User: The target is the ribosome-associated translation inhibitor RaiA: MKLPLQVSFHGIDRSEALENLIAKEVEGLHKFDADLISCRVAIESEGRHQNQGRECSVRVALNAPGHEFIMNTKNEDAHAAVRAAFDSLARQVKDNAAKRRGN
The starting minibinder is: DNHITAEWIYFDDDGKPELLVKAEIDRKARRINLTAQRYDEDEDGDYYEGEVLAKKDVDISGFKSNDTEDLLDLAEEYAEELYEAVEDKLQ

In silico complex, binder last:
């Protein structure tokens, strides 16, 4: 069953490449933990409208039974921010899955 | 559930991770507990947690919203405060 995924862009143009990266990362998490409920990703940049600043904020909200994982990253490179967020989420998901299985 | 776990990764000028801030928001107790710790990349490119540099425990009983997004925005303000407070230690 495919994990429900919502990706939103605020203050930055929608990027198919970034959406594809996010989809791959979510698929990897769901293959590891089939009990995940849904994932939302919000990507925001302040610099495109005001001062040409480059910082991108990424927030990933990953819902699991009885717990919500929130990961926030900020990086000039949106791809780097997304990768970092999901790398850290993978650790959290793995640790949580181990606890649920009986320890 | 009355608990929200939220984390923030902060990067250095070279694009490498340098700090991880973890927050636990307790809706019922009206508290946010935060820790700021070193966050680094090993030789294989995997991130790992290091020394805790700061902690903060905040009573938010005076904060009027219980909405998740408002609570996360508040926690982020404290996370950025911790990052600023330990920035000199990250050299």
């Amino acid at each position: 069953m495919k994990l429900p995924l919502q990706v939103s862009f605020h203050g930055i143009d929608r990027s198919e490449a970034l959406e594809n990266l996010i989809a791959k990362e979510v698929e990897g998490l769901h293959k590891f933990d089939a009990d995940l409920i849904s994932c939302r990703v919000a990507i925001e940049s302040e610099g495109r409208h005001q001062n040409q600043g480059r910082e991108c904020s990424v927030r990933v909200a990953l819902n699991a039974p009885g717990h919500e994982f929130i990961m926030n990253t900020k990086n000039e490179d949106a791809h780097a921010a997304v990768r970092a967020a999901f790398d850290s989420l993978a650790r959290q998901v793995k640790d949580n899955a181990a606890k649920r299985r009986g320890n | 559930d009355n608990h929200i776990t939220a984390e923030w990764i902060y990067f250095d000028d070279d694009g490498k991770p340098e700090l991880l801030v973890k927050a636990e928001i307790d809706r019922k107790a009206r508290r946010i507990n935060l820790t700021a710790q070193r966050y680094d990349e090993d030789e294989d490119g995997d991130y790992y947690e290091g020394e805790v540099l700061a902690k903060k425990d905040v009573d938010i009983s005076g904060f009027k919203s219980n909405d998740t997004e408002d609570l996360l925005d508040l926690a982020e303000e404290y996370a950025e405060e911790l990052y600023e407070a330990v920035e000199d230690k990250l050299q």
Where do they meet?

Advisor: The binder's first strand pairs with the target strand around I70 and N72, beside the target helix carrying A84, S88, R91 and Q92. All structures and binding changes here are computed predictions, not observations.

User: Binder helix residue D73 only grazes target R59. What is the verdict on D73→S?

Advisor: Neutral; predicted binding is flat. Serine makes no steady contact, suggesting the position contributes little. The starting design remains the running best.

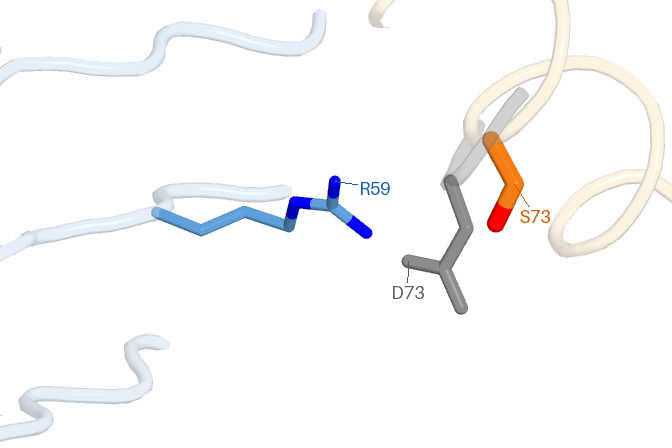
D73→S near target R59, with the old side chain gray, the new one orange and the target blue. These views use one predicted model apiece and draw its polar contacts as dashes; a bond that most other predictions lack is treated as absent in the text.

User: Binder E7, W8 and I9 line the target strand at I70 to T73, and E49 forms a salt bridge with target R91. Good or bad: E7→M/W8→F/I9→K/E49→A?

Advisor: Bad, as modelled. No reliable pose emerges, so contacts cannot show which mutation is responsible.

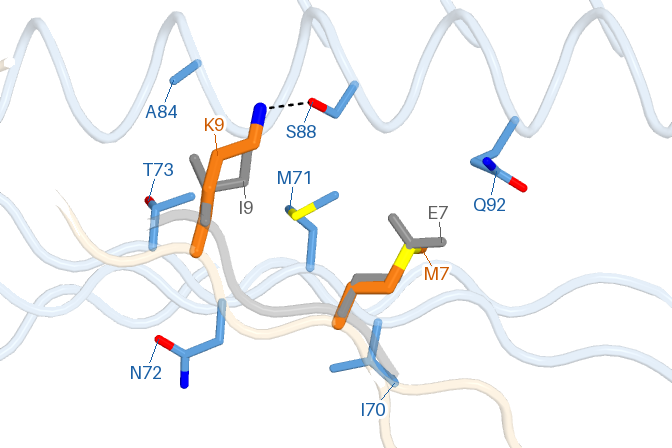
I9→K and E7→M with target I70 to T73, A84, S88 and Q92.

User: Binder loop residue D1 brushes target G66, and helix residue L72 rests on target R59 and I70. How does D1→S/L72→E rank against the running best?

Advisor: It is predicted to be stronger and becomes the running best. S1 hydrogen-bonds to the target backbone at G66 and H67. E72 keeps the packing, pairs with target R59 in place of binder E69 and E76, and hydrogen-bonds to target N72. Either mutation could explain the gain.

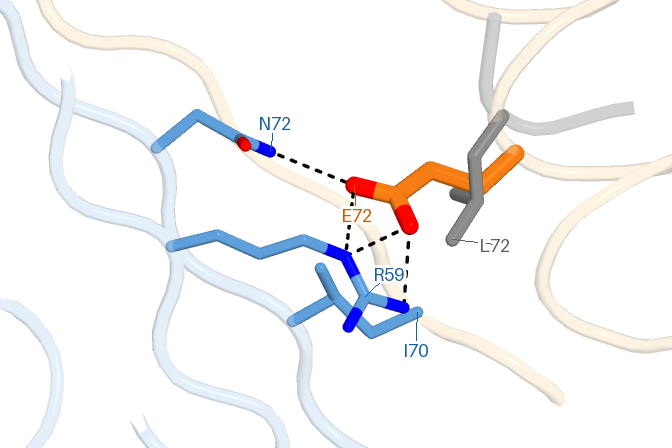
L72→E with target R59, I70 and N72.

User: On the first strand, T5 hydrogen-bonds to target H67, while A6 and F11 make glancing contacts. E72 pairs with target R59. Your verdict on T5→V/A6→Q/F11→Y/E72→I?

Advisor: Very unfavourable; predicted binding drops sharply. Losing two polar anchors may matter, but there is no dependable pose to check.

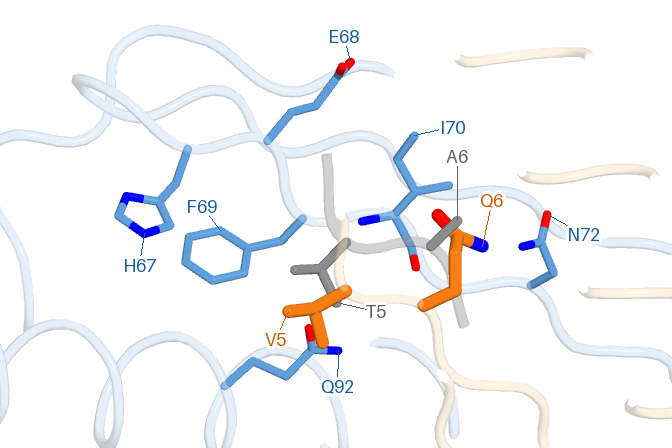
T5→V and A6→Q with target H67 to I70, N72 and Q92.

User: I9 lies against target M71 and T73. Good or bad: I9→K alone?

Advisor: Bad, by prediction. Lysine keeps the backbone pairing and hydrogen-bonds to target S88, but leaves M71, and binder Y39 loses its bond to target R91. This spot probably prefers a branched hydrophobic residue to a charge.

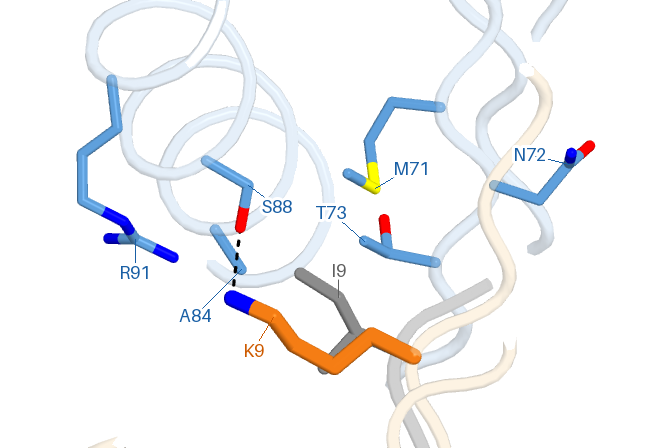
I9→K with target M71 to T73, A84, S88 and R91.

User: First-strand I4 sits against target E68 and I70. Where does I4→L rank?

Advisor: Far stronger in the model, so it is carried forward. Leucine touches the same residues, while binder T5 gains packing against target F69, and binder T68 against target I70. Moving the side-chain branch outward may improve the fit, though the contacts hardly explain so large a gain.

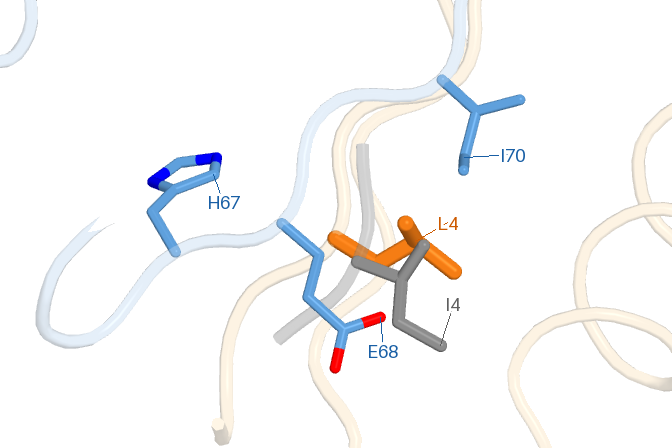
I4→L with target H67, E68 and I70.

User: T5 hydrogen-bonds to target H67, touches F69 and pairs with the backbone of E68 and I70. What verdict does T5→L get?

Advisor: Strongly unfavourable; computed binding falls steeply. The binder adopts another pose, with L5 making no lasting contact. Threonine's small size and hydroxyl probably help align the strands.

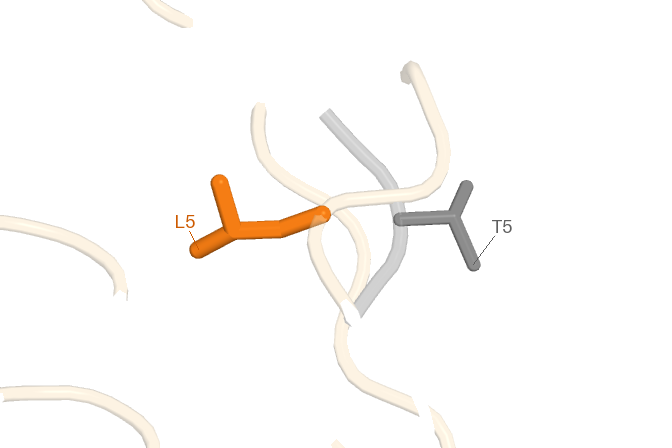
T5→L, with the earlier binder superposed on the variant's pose.

User: S1 bonds to the target backbone at G66 and H67, and second-strand K22 skims target Q92. Good or bad: S1→Y/K22→T?

Advisor: Bad for predicted binding. Y1 lies against target N63, G66 and E68 without serine's hydrogen bonds, and T22 stays marginal. Those lost bonds are a plausible cause, although neither mutation is isolated.

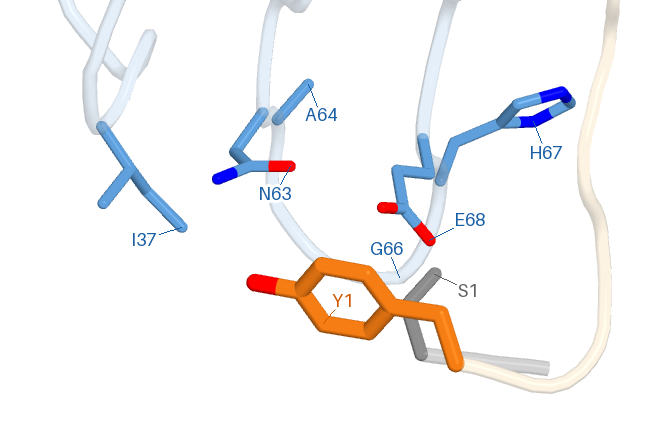
S1→Y with target residues including N63, G66, H67 and E68.

User: E7 pairs with the target strand, touches its M71 and hydrogen-bonds to target S88 and Q92. Which ranks higher, E7→D or the running best?

Advisor: The variant is expected to bind more strongly and takes over. Aspartate keeps the pairing and the Q92 bond, while binder F11 and Y47 gain contacts with target N75 and D87, respectively. The shorter side chain may let the surfaces settle together.

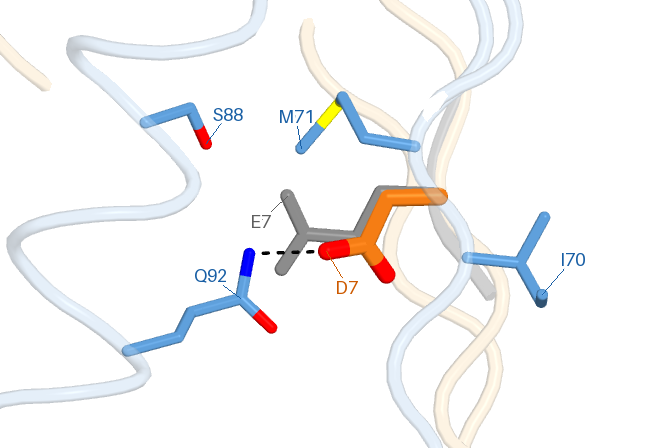
E7→D with target I70, M71, S88 and Q92.

User: Neither K22 nor loop residue D44 now touches the target consistently. Your verdict on K22→E/D44→W?

Advisor: Unfavourable; modelled binding goes down. E22 forms a salt bridge with target R91, but W44 finds no partner. Binder Y39 and Y47 lose contacts with the target helix, which may outweigh the bridge.

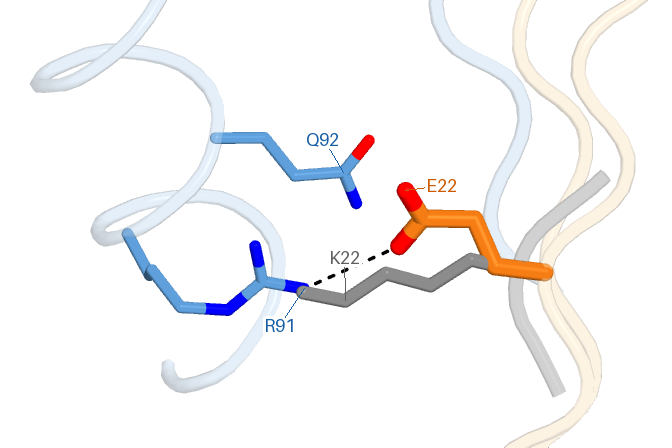
K22→E with target R91 and Q92.

User: E72 has a salt bridge to target R59 and a hydrogen bond to target N72. Good or bad: the reversion E72→L?

Advisor: Bad, the prediction says. Leucine rests against target R59 and I70 but can form neither polar bond, and binder S1 and R27 also lose interactions. This suggests glutamate contributes to the earlier paired gain.

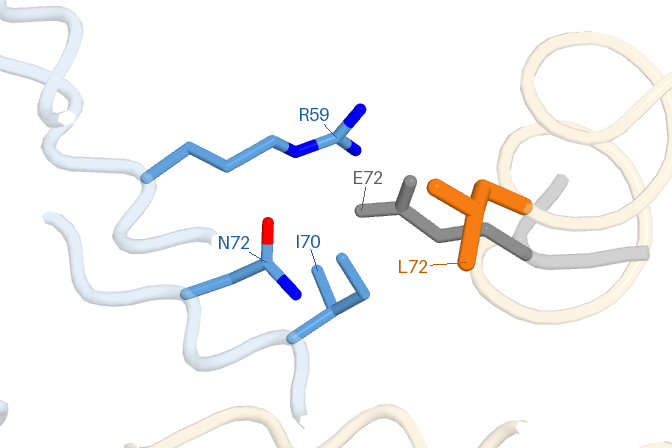
E72→L with target R59, I70 and N72.

User: T5, D7 and I9 all pair with the target strand, and loop residue R27 forms a salt bridge with target E68. How does T5→V/D7→N/I9→Y/R27→K rank?

Advisor: The running best is predicted to bind far more strongly. The mutated strand pairs instead with target L5, V7 and F9, and K27 has no stable partner. Backbone bonds are generic, so side chains probably decide which strand is recognised.

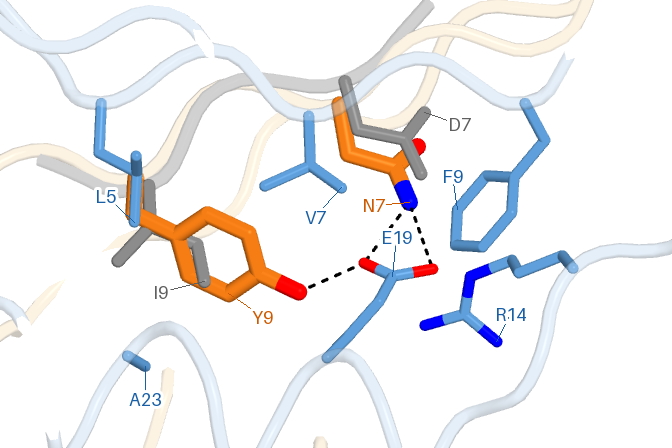
I9→Y and D7→N near target L5, V7, F9 and E19, with the earlier binder superposed on the variant's pose.

User: F11 contacts target K74, N75 and A84. What is the verdict on F11→A?

Advisor: Unfavourable; predicted binding weakens. Alanine scarcely reaches K74, and binder Y39 and Y47 lose contact with target D87. The ring seems to fill space between the target's strand and helix.

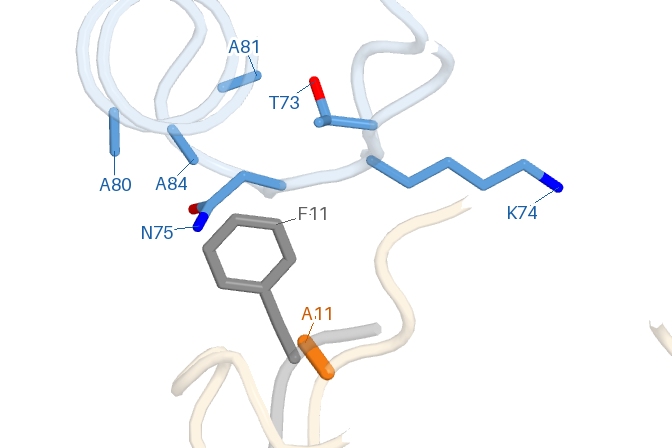
F11→A with target T73 to N75, A80, A81 and A84.

User: Loop residue P17, strand residue K22 and helix residues E76 and Y83 all lack steady target contacts. Good or bad: P17→G/K22→E/E76→Y/Y83→L?

Advisor: Good, as computed, and this becomes the running best. Only E22 reaches the target, pairing with R91, while binder D7 gains a bond to target S88. Since K22→E also appears in a losing design, the bridge cannot take sole credit; the other mutations may act indirectly.

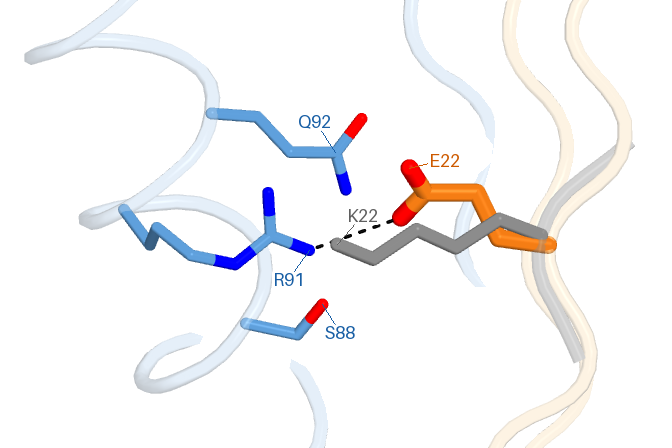
K22→E with target S88, R91 and Q92.

User: D7 hydrogen-bonds to target S88 and Q92, and E22 pairs with target R91. Where does D7→F/E22→Y rank?

Advisor: Below the running best in predicted strength. The binder relocates, with F7 against target V7, F9 and E19, and Y22 against target R14. Replacing both acids with aromatic rings probably removes its hold on the original helix.

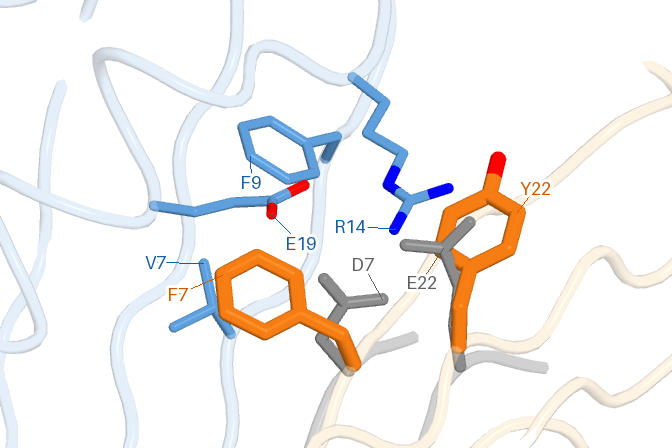
D7→F/E22→Y near target V7, F9, R14 and E19, with the earlier binder superposed on the variant's pose.

User: First-strand H3 pairs with target G66 and E68, and E22 with target R91. Fourth-strand Y47 covers target R83, A84 and D87, while binder L83 makes no steady contact. Your verdict on H3→N/E22→Y/Y47→D/L83→A?

Advisor: Very unfavourable; modelled binding is much weaker. N3 keeps only the E68 pairing and contact with target H67, and the other three do not engage. Losing both the salt bridge and the aromatic packing probably hurts, but their shares cannot be separated.

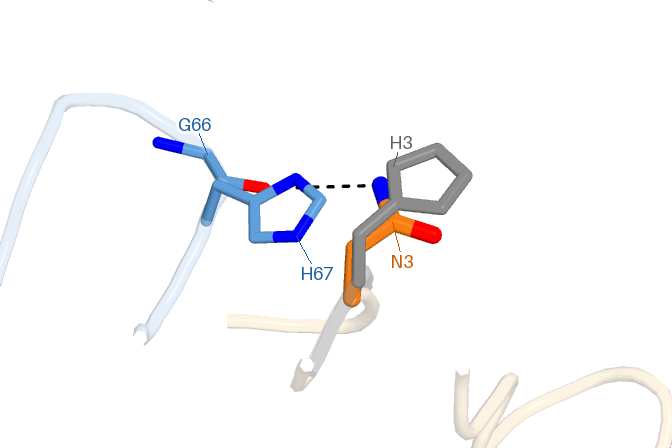
H3→N with target G66 and H67.

User: A6 just brushes target I70, and E22 pairs with target R91. Good or bad: A6→D/E22→T?

Advisor: Bad, by a wide predicted margin. With no trustworthy pose, any explanation is tentative: the bridging acid is gone, and a charge near hydrophobic I70 may be costly.

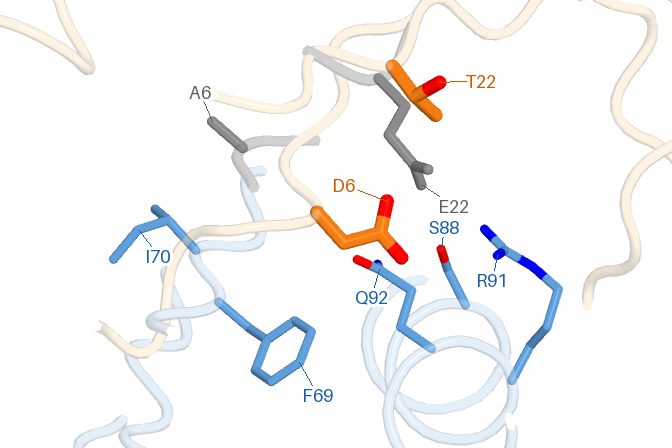
E22→T and A6→D near target F69, I70, S88, R91 and Q92, with the variant placed on the earlier pose.

User: Which design is best overall?

Advisor: The one carrying D1→S/I4→L/E7→D/P17→G/K22→E/L72→E/E76→Y/Y83→L. It has a confidently modelled interface and is predicted to bind far better than the start.
Its sequence is: SNHLTADWIYFDDDGKGELLVEAEIDRKARRINLTAQRYDEDEDGDYYEGEVLAKKDVDISGFKSNDTEDLEDLAYEYAEELLEAVEDKLQ

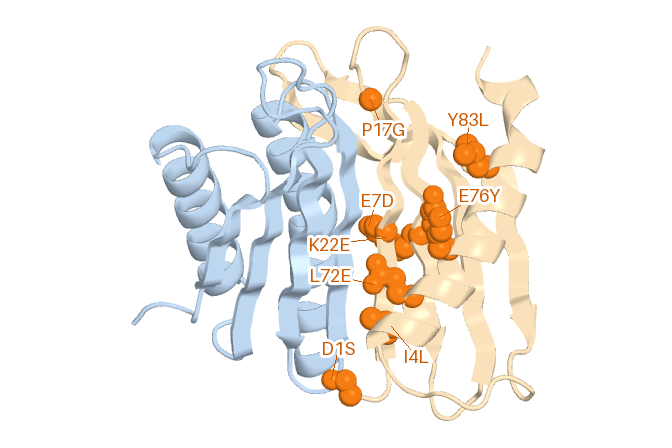
The final complex, with the target pale blue, the binder pale orange and side chains that differ from the start as orange spheres.

User: What does this target want from a binder?

Advisor: The predictions favour a binder strand paired along target G66 to N72. Single mutations support leucine at 4, threonine at 5, a short acid at 7, hydrophobic isoleucine at 9 and a large ring at 11, plus glutamate at helix position 72 facing target R59.

Less directly, they favour serine at 1, an acid at 22 facing target R91, and tyrosines at 39 and 47 against the target helix. These rest on contacts or combined mutations.

They disfavour leucine at 5 or 72, lysine at 9 and alanine at 11. Bulky replacements along the pairing strand deserve particular caution, because several designs carrying them at 5, 7 or 9 shift to another pose with weaker predicted binding.